The target is a glutaredoxin domain-containing protein from Chloroflexota: MTKQLIMYSRSSGCPMMTLAKRVLEDYNIPYHEIFIDRDNIARQRVEEWTGFLSVPTLVIANPGELTPYEPPAYLPKGDTPRGVNRGAMITEPNIKELTDWLIQHHLITEISEA

The starting binder is a nanobody: QVQLVESGGGLVQAGGSLRLSCAASGYDFIILQMGWFRQAPGKEREGVAAMKFLVNRPLYADSVKGRFTISRDKGKNTVYLQMDSLKPEDTATYYCAAEIVEGDYYLPDHWGQGTQVTVSS

Co-folded model of the target and the binder:
């Protein structure tokens, strides 16, 4: 059973969610989307993890789970979660941050052919 | 500001070939996707071919599959459209289009000025 990629998002669109989805879809990476505006438990999780309601927040979870497979790296209260690699979690990444994070978790494989 | 410069259009007889190119230039940007749309008189603009830059994967409209080939040079912001076995139905203005990121801003609609492709019977 392979770990799962979960995107905590909102049902309404935003540029950072569009960017993250575009990267995942171009790489054909499956993900499960959870809308924090429709799920109070998900909302509480994102607030607890980030100190804000910051989306997208991407999480690597064990099969059947919805939370990081290990506790996210410490983020001091009040510090921005944006683009910070917290191990099994990253929030509001740009393209480079997201791509590097996906490579770290072996969701992108680089194969060169001559 | 990112600018798209097309070249390679012209007049050709049916069955002939043309090669379009489009170069993106600007400051501190990343291309997500770049390719061509076309518009014939009285018709809506339609997608023709595109290159997904992150994965180097081409996409084609069904009407051009097997006849058109999109390519790019590694490490360059240039795409090429090789158009073979051209038909009169391919007559249109061809517009280079790009989806880019500048800083944290996703900018999905960059367009060239268009180049005319005319295929005579």
């Amino acid at each position: 059973m392979t770990k799962q990629l979960i995107m905590y998002s909102r049902s309404s669109g935003c540029p950072m969610m569009t960017l993250a989805k575009r990267v995942l879809e171009d790489y054909n990476i499956p993900y499960h989307e959870i809308f924090i505006d429709r799920d109070n438990i998900a909302r509480q999780r994102v607030e607890e993890w980030t100190g804000f309601l910051s989306v997208p927040t991407l999480v690597i979870a064990n099969p059947g789970e919805l939370t990081p497979y290990e506790p996210p790296a410490y983020l001091p209260k009040g510090d921005t979660p944006r683009g910070v690699n917290r191990g099994a979690m990253i929030t509001e990444p740009n393209i480079k941050e997201l791509t590097d994070w996906l490579i770290q978790h072996h969701l992108i494989t680089e194969i060169s052919e001559a | 500001q990112v600018q798209l410069v097309e070249s390679g259009g012209g007049l050709v007889q049916a069955g002939g070939s043309l090669r379009l190119s489009c170069a993106a230039s600007g400051y501190d940007f990343i291309i997500l996707q770049m390719g061509w749309f076309r518009q014939a008189p009285g018709k809506e603009r339609e997608g023709v071919a595109a290159m997904k830059f992150l994965v180097n994967r081409p996409l084609y409209a069904d009407s051009v599959k097997g006849r058109f080939t999109i390519s790019r040079d590694k490490g360059k912001n240039t795409v090429y459209l090789q158009m073979d076995s051209l038909k009169p139905e391919d007559t249109a203005t061809y517009y280079c289009a790009a989806e880019i990121v500048e800083g944290d801003y996703y900018l999905p609609d960059h367009w060239g000025q268009g180049t005319q492709v005319t295929v005579s019977s």

The site on the target combines helical residues (Pro15, Met16, Thr18, Leu19, Arg22, Val23, Asp26, Tyr27 and Ile95) with loop residues (Arg82, Glu92, Pro93, Asn94 and Glu113). All structures and outcomes here are computed, and none comes from an experiment. Numbering runs sequentially along each chain, without an antibody scheme. Each round mutates the binder and compares the result with the parent sequence, the best design up to that point.

## Round 1

Binder Val55 in CDR2 rests against target Asp26 and Tyr27, while Arg57 hydrogen-bonds to the Asp26 backbone. What do Val55Ile and Arg57Tyr do?

The pair is expected to hurt badly. The binder can no longer be placed reliably, so its contacts cannot be read. Crowding at position 55 or the loss of arginine's hydrogen bond could be responsible.

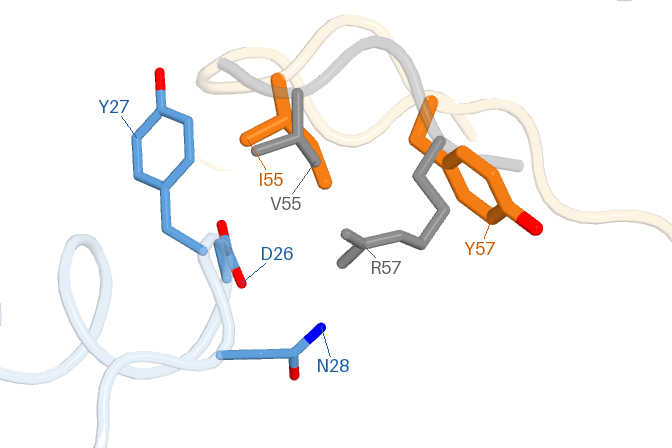
Val55Ile and Arg57Tyr near target Asp26, Tyr27 and Asn28, with old side chains gray, new ones orange and target residues blue. Throughout, dashed lines are the polar contacts of just the one model drawn; the discussion ignores those that don't recur across predictions.

## Round 2

Leu54 in CDR2 lies against target Val23 and Tyr27, with a backbone hydrogen bond to the latter. Glu99 in CDR3 forms a salt bridge with target Arg22. How do Leu54Val and Glu99Tyr fare?

They are strongly disfavored by the calculation, and no dependable arrangement emerges. Valine has less reach than leucine, and tyrosine cannot balance arginine's charge, so either may contribute.

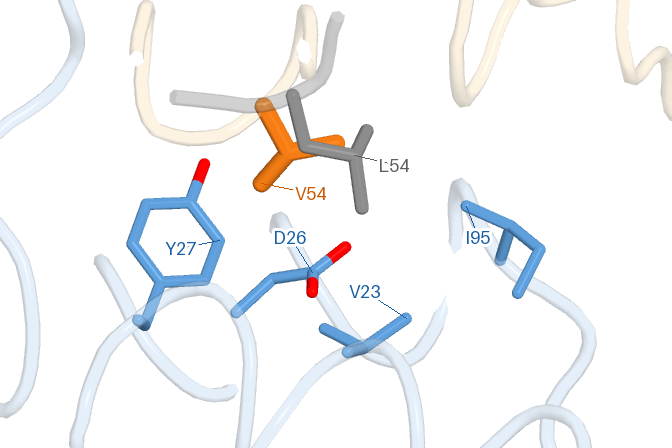
Leu54Val beside target Val23, Asp26, Tyr27 and Ile95.

## Round 3

Leu32 in CDR1 touches target Ile95, and Val55 meets target Asp26 and Tyr27. Do Leu32Val and Val55Leu change much?

They are predicted to be very harmful, leaving the binder's position uncertain. Both remain hydrophobic, which suggests that side-chain size and branching matter at one site or both.

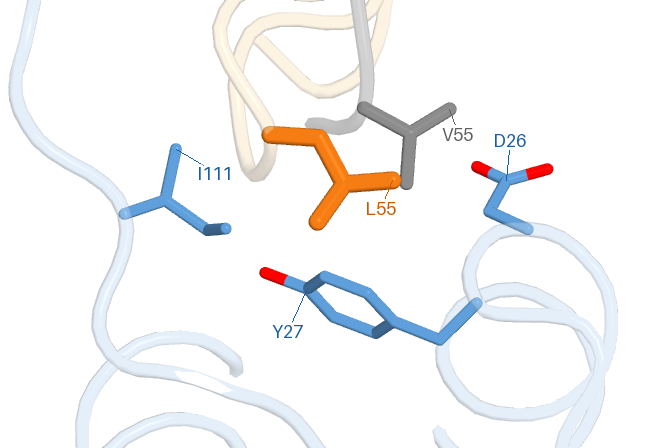
Val55Leu beside target Asp26, Tyr27 and Ile111.

## Round 4

Lys52 in CDR2 pairs with target Asp26, as Glu99 does with target Arg22. What follows from Lys52Tyr and Glu99Ala?

The calculation disfavors this heavily and finds no convincing complex. Removing both charged partners of the same target helix is the likely cause.

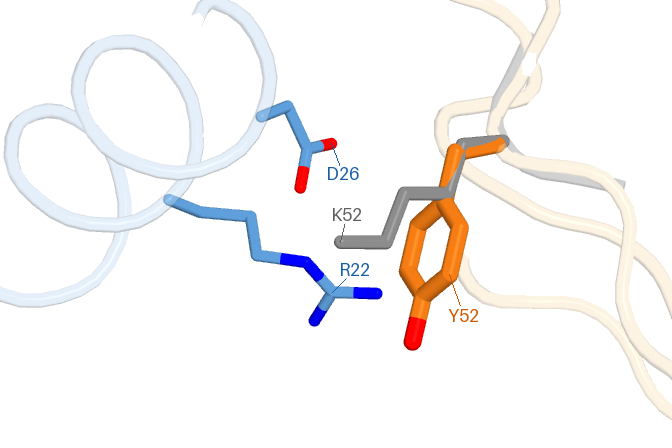
Lys52Tyr, laid onto the parent's pose, with target Arg22 and Asp26.

## Round 5

Asp104 in CDR3 makes a salt bridge with target Arg82. What if Asp104Pro joins Val55Ile and Arg57Tyr, whose original residues contact target Asp26 and, for valine, Tyr27?

The trio is expected to hurt, though less than the pair in round 1. Placement is again unreliable, so contacts cannot explain why adding proline softens the loss.

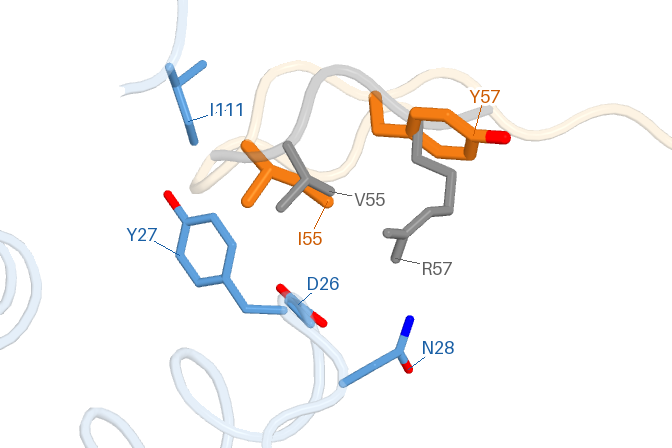
Val55Ile and Arg57Tyr near target Asp26, Tyr27, Asn28 and Ile111.

## Round 6

Leu54 and Val55 both lean on target Tyr27, and Glu99 pairs with target Arg22. How are Leu54Val, Val55Ala and Glu99Gln received?

They are predicted to be severely harmful, with no trustworthy binding geometry. Smaller side chains probably cover Tyr27 less well, and glutamine keeps glutamate's shape without its charge.

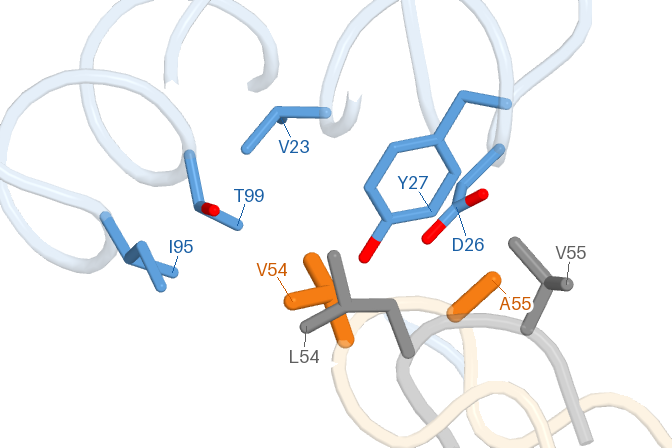
Leu54Val and Val55Ala with target Val23, Asp26, Tyr27, Ile95 and Thr99.

## Round 7

Leu54 meets target Val23 and Tyr27. In CDR3, Val101 touches target Ile95, while Tyr106 lies against target Thr18 and hydrogen-bonds to Arg22. What comes of Leu54Ile, Val101Ile and Tyr106Arg?

The set is predicted to be harmless but no real gain, so the parent sequence stays. Ile54 now meets target Arg22, Val23 and Ile95, Ile101 meets Thr18 and Leu19, and Arg106 has no lasting partner. Binder Leu32 also reaches Arg22. New nonpolar contacts may offset those lost.

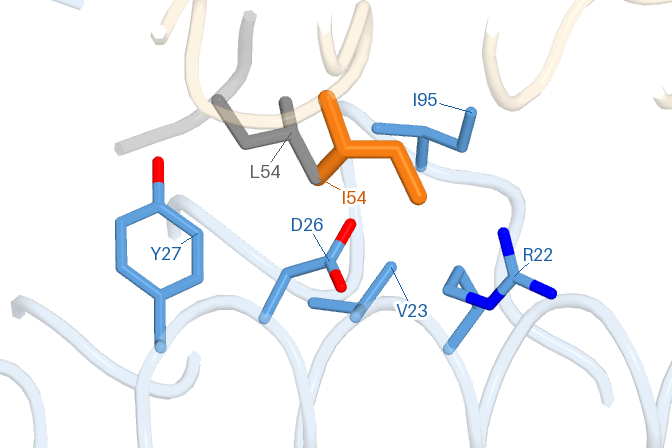
Leu54Ile among target Arg22, Val23, Asp26, Tyr27 and Ile95.

## Round 8

Gln33 in CDR1 and Tyr106 both hydrogen-bond to target Arg22, and Tyr106 also touches Thr18. Asp109 in CDR3 has no regular target partner. What is the effect of Gln33Ala, Tyr106Asp and Asp109Glu?

They are favored by the calculation, and all three enter the parent sequence. Ala33 only grazes Arg22, and neither new acid engages the target consistently. Binder Leu32 gains contact with Arg22, and Tyr105 with target Met16 and Arg82. Binder Asp104 gives up its Arg82 salt bridge and now engages target Asn94. Smaller residues around Arg22 may let the loops settle differently, but no single mutation can be credited.

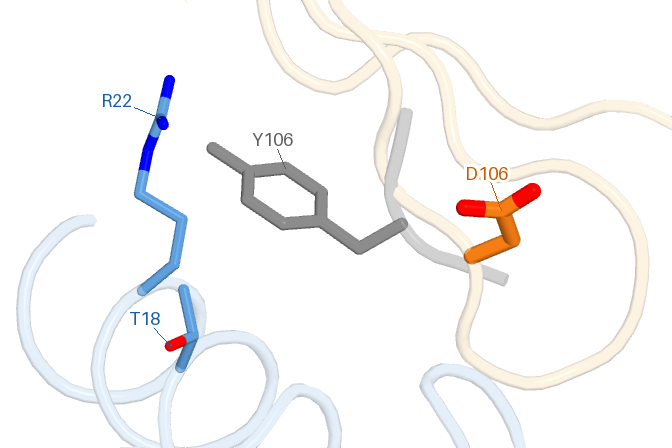
Tyr106Asp with target Thr18 and Arg22.

## Round 9

Val55 now rests on target Tyr27, while Asp104 nestles against target Asn94 and hydrogen-bonds to it. How does the design respond to Val55Ile and Asp104Gly?

A large harmful effect is predicted. Ile55 touches both Asp26 and Tyr27, but Gly104 holds nothing steadily and binder Val101 leaves target Ile95. Losing the Asn94 attachment may loosen CDR3, although isoleucine could share the blame.

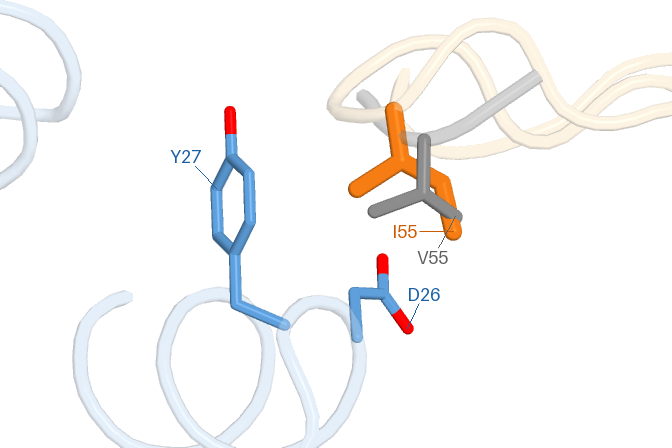
Val55Ile beside target Asp26 and Tyr27.

## Round 10

Ile30 in CDR1 and Val101 both contact target Ile95, and Arg57 bonds to the target's Asp26 backbone. Where do Ile30Val, Arg57Asn and Val101Glu lead?

They are expected to hurt. Val30 keeps Ile95, while Asn57 loses its hold on the target. Glu101 touches Leu19 and Ile95 and hydrogen-bonds to the Ile95 backbone. The cost of putting a charge among nonpolar side chains may outweigh that bond.

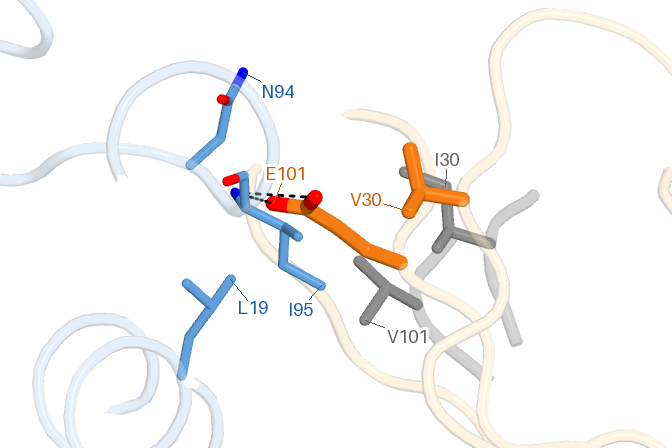
Val101Glu and Ile30Val near target Leu19, Asn94 and Ile95.

## Round 11

Leu32 sits against target Arg22 and Ile95, and Asp104 bonds to target Asn94. What happens with Leu32Phe and Asp104Ile?

The calculation disfavors them, and the binder shifts. Phe32 adds target Val23 to its contacts, while Ile104 merely brushes Pro15. Binder Val101 loses Ile95, and Tyr105 loses Met16 and Arg82. A bulkier ring or the missing hydrogen bond could be displacing CDR3.

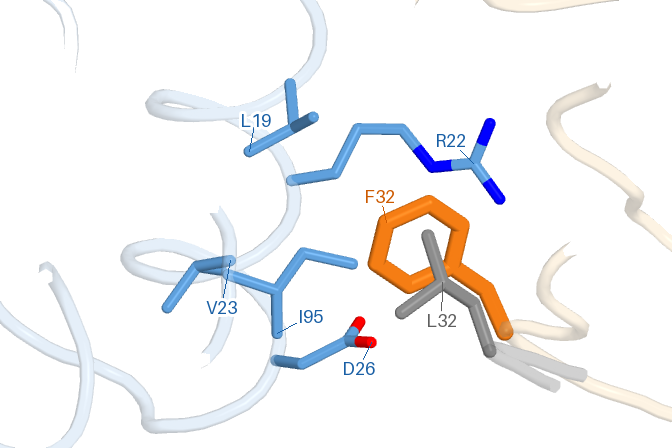
Leu32Phe among target Leu19, Arg22, Val23, Asp26 and Ile95.

## Round 12

Lys52 pairs with target Asp26, Arg57 bonds to that residue's backbone, and Asp104 bonds to target Asn94. How do Lys52Asp, Arg57Lys and Asp104Asn turn out?

They are expected to hurt greatly, and no credible docking remains. Charge reversal at 52 is the leading suspect, since it would set an acid opposite Asp26.

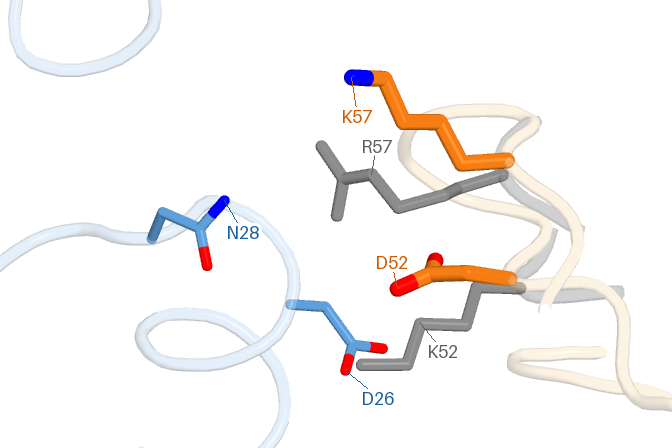
Lys52Asp and Arg57Lys, laid onto the parent's pose, with target Asp26 and Asn28.

## Round 13

Leu54 covers target Val23 and Tyr27, and Val55 adjoins Tyr27. Tyr105 in CDR3 touches target Met16, Arg82, Pro93 and Asn94 and hydrogen-bonds to the Glu92 backbone. What about Leu54Asp, Val55Pro and Tyr105His?

The combination is strongly disfavored, and the model cannot settle on a complex. Aspartate suits a nonpolar patch poorly, proline constrains the backbone, and histidine lacks tyrosine's reach, so all three may contribute.

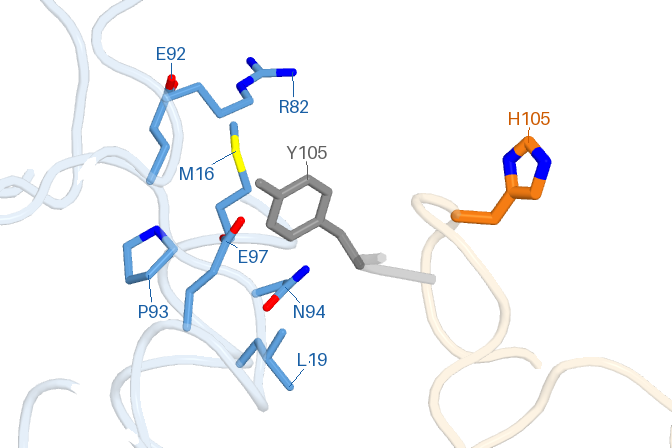
Tyr105His, laid onto the parent's pose, with target Met16, Arg82, Glu92, Pro93 and Asn94.

## Round 14

Leu32 contacts target Arg22 and Ile95, Ala33 skims Arg22, and Asp104 bonds to target Asn94. What do Leu32Ile, Ala33Pro and Asp104Thr bring?

They are predicted to be very harmful, and the binding orientation becomes unclear. A beta-branched residue followed by proline may distort CDR1, while threonine may not reproduce aspartate's bond.

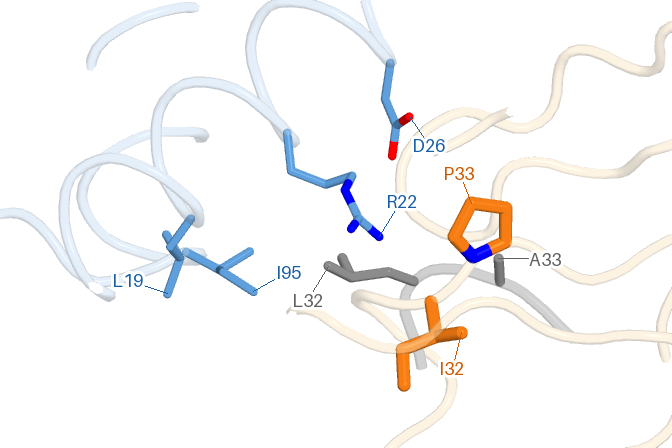
Leu32Ile and Ala33Pro near target Leu19, Arg22, Asp26 and Ile95.

## Round 15

Leu32 meets target Arg22 and Ile95, Lys52 pairs with target Asp26, and Asp104 holds target Asn94. How do Leu32Phe, Lys52Arg and Asp104Gly compare with the parent sequence?

The calculation disfavors them by a wide margin. Arg52 keeps the salt bridge and Phe32 adds target Leu19 and Val23, but Gly104 scarcely reaches Leu19. Binder Val101 loses Ile95, and Tyr105 gains Pro15 while losing Arg82 and its Glu92 bond. As in round 11, extra CDR1 contact seems not to compensate for a disturbed CDR3.

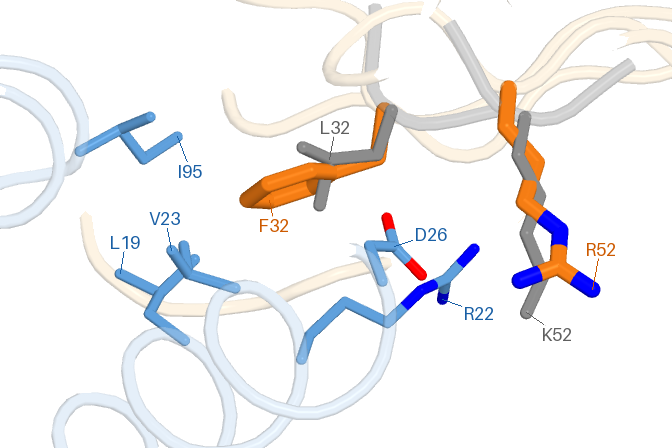
Leu32Phe and Lys52Arg with target Leu19, Arg22, Val23, Asp26 and Ile95.

## Round 16

Leu32 lies on target Arg22 and Ile95, Leu54 lies on Val23 and Tyr27, and Leu107 in CDR3 grazes target Thr18. What results from Leu32Tyr, Leu54Asp and Leu107Ile?

They are expected to hurt severely, with no reliable fit found. Introducing a hydroxyl and a charge into largely nonpolar contacts is a plausible reason.

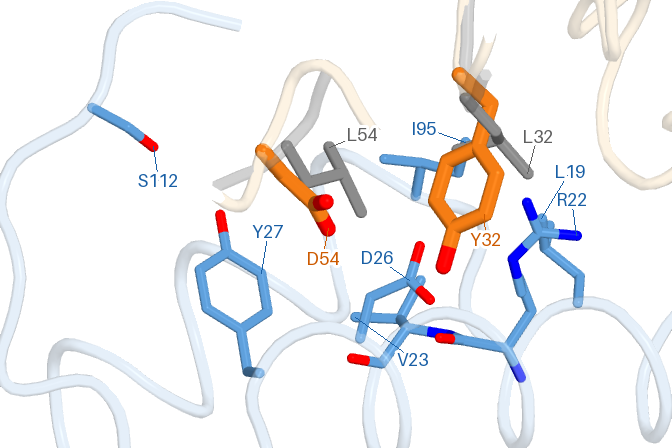
Leu32Tyr and Leu54Asp, laid onto the parent's pose, near target Leu19, Arg22, Val23, Tyr27 and Ile95.

## Round 17

Ile30 touches target Ile95, whereas Ile100 in CDR3 has no consistent target contact. What do Ile30Phe and Ile100Val do?

They are predicted to be helpful, and both join the parent sequence. Phe30 keeps Ile95, and Val100 still has no partner. Binder Leu107 settles onto target Thr18 and Leu19, while Leu32 and Val101 release Ile95. The benefit may come from repacking, though this exchange of contacts does not clearly explain it.

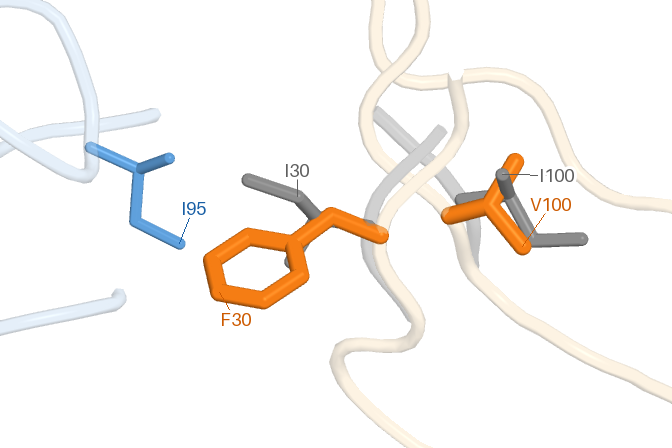
Ile30Phe and Ile100Val with target Ile95.

## Round 18

Phe30 rests on target Ile95, Arg57 bonds to the target's Asp26 backbone, and Pro108 in CDR3 makes no sustained target contact. What follows from Phe30Ile, Arg57Tyr and Pro108Val?

They are expected to help, and all are carried forward. The restored Ile30 touches Ile95, while Tyr57 and Val108 hold no target residue. Framework Lys74 gains target Glu113, binder Tyr105 trades Leu19 for Pro15, and Leu107 leaves Thr18. Replacing proline may let CDR3 adjust. Arginine's bond is dispensable here, which casts suspicion on Val55Ile in rounds 1 and 5, although the parent sequence was different then.

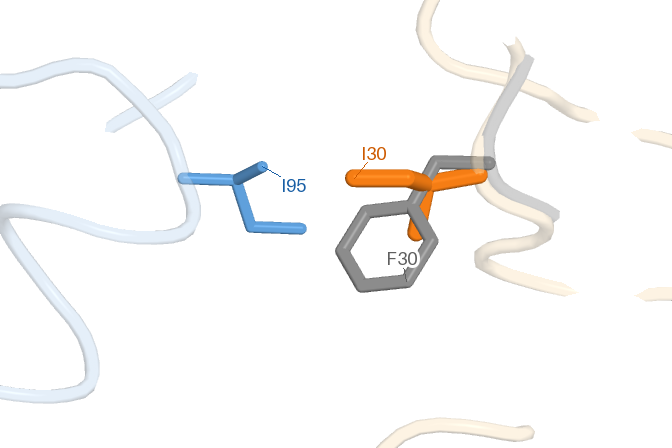
Phe30Ile beside target Ile95.

## Round 19

Leu32 lies against target Arg22, Ala33 brushes it, and Val55 touches target Tyr27. How do Leu32Phe, Ala33Lys and Val55Pro fare?

They are heavily disfavored by the calculation, so the parent sequence stands. Phe32 moves to target Val23 and Ile95, Pro55 keeps Tyr27, and Lys33 puts a positive charge close to Arg22. Binder Val101 regains Ile95, but Leu54 loses Val23. Repulsion from Arg22 and crowding by phenylalanine are both plausible causes.

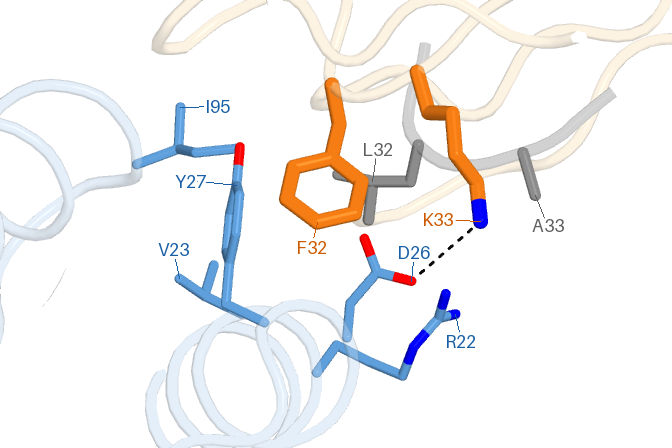
Leu32Phe and Ala33Lys near target Arg22, Val23, Asp26, Tyr27 and Ile95.

## The resulting design

The best design overall comes from round 18: QVQLVESGGGLVQAGGSLRLSCAASGYDFIILAMGWFRQAPGKEREGVAAMKFLVNYPLYADSVKGRFTISRDKGKNTVYLQMDSLKPEDTATYYCAAEVVEGDYDLVEHWGQGTQVTVSS

It carries Gln33Ala, Arg57Tyr, Ile100Val, Tyr106Asp, Pro108Val and Asp109Glu. The calculation favors it far above the start and models its interface with confidence.

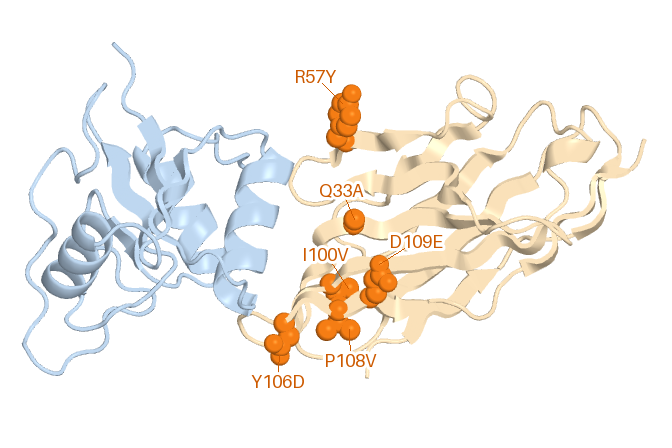
The whole final complex, with the target pale blue, the binder pale orange and side chains that differ from the start as orange spheres.

## What the target asks of a binder

The predictions favor complementary charges on the target helix: binder Lys52 opposite Asp26, and binder Glu99 opposite Arg22. Around them, they favor medium-sized aliphatic residues, with Leu32 against target Arg22, Leu54 on Val23 and Tyr27, and Val55 on Tyr27. Position 30 takes isoleucine or phenylalanine against target Ile95.

In CDR3, they favor Asp104 hydrogen-bonded to target Asn94, and Tyr105 spread across target Pro15, Met16, Pro93 and Asn94 while bonding to the Glu92 backbone. Framework Lys74 adds a contact with target Glu113. The original hydrogen bonds from binder positions 33, 57 and 106 appear expendable.

The predictions argue against removing either salt bridge, placing acids at binder positions 54 or 101, putting lysine at 33 or an aromatic ring at 32, and replacing Val55 or Asp104. Because mutations always come in groups, each preference is an inference from combinations.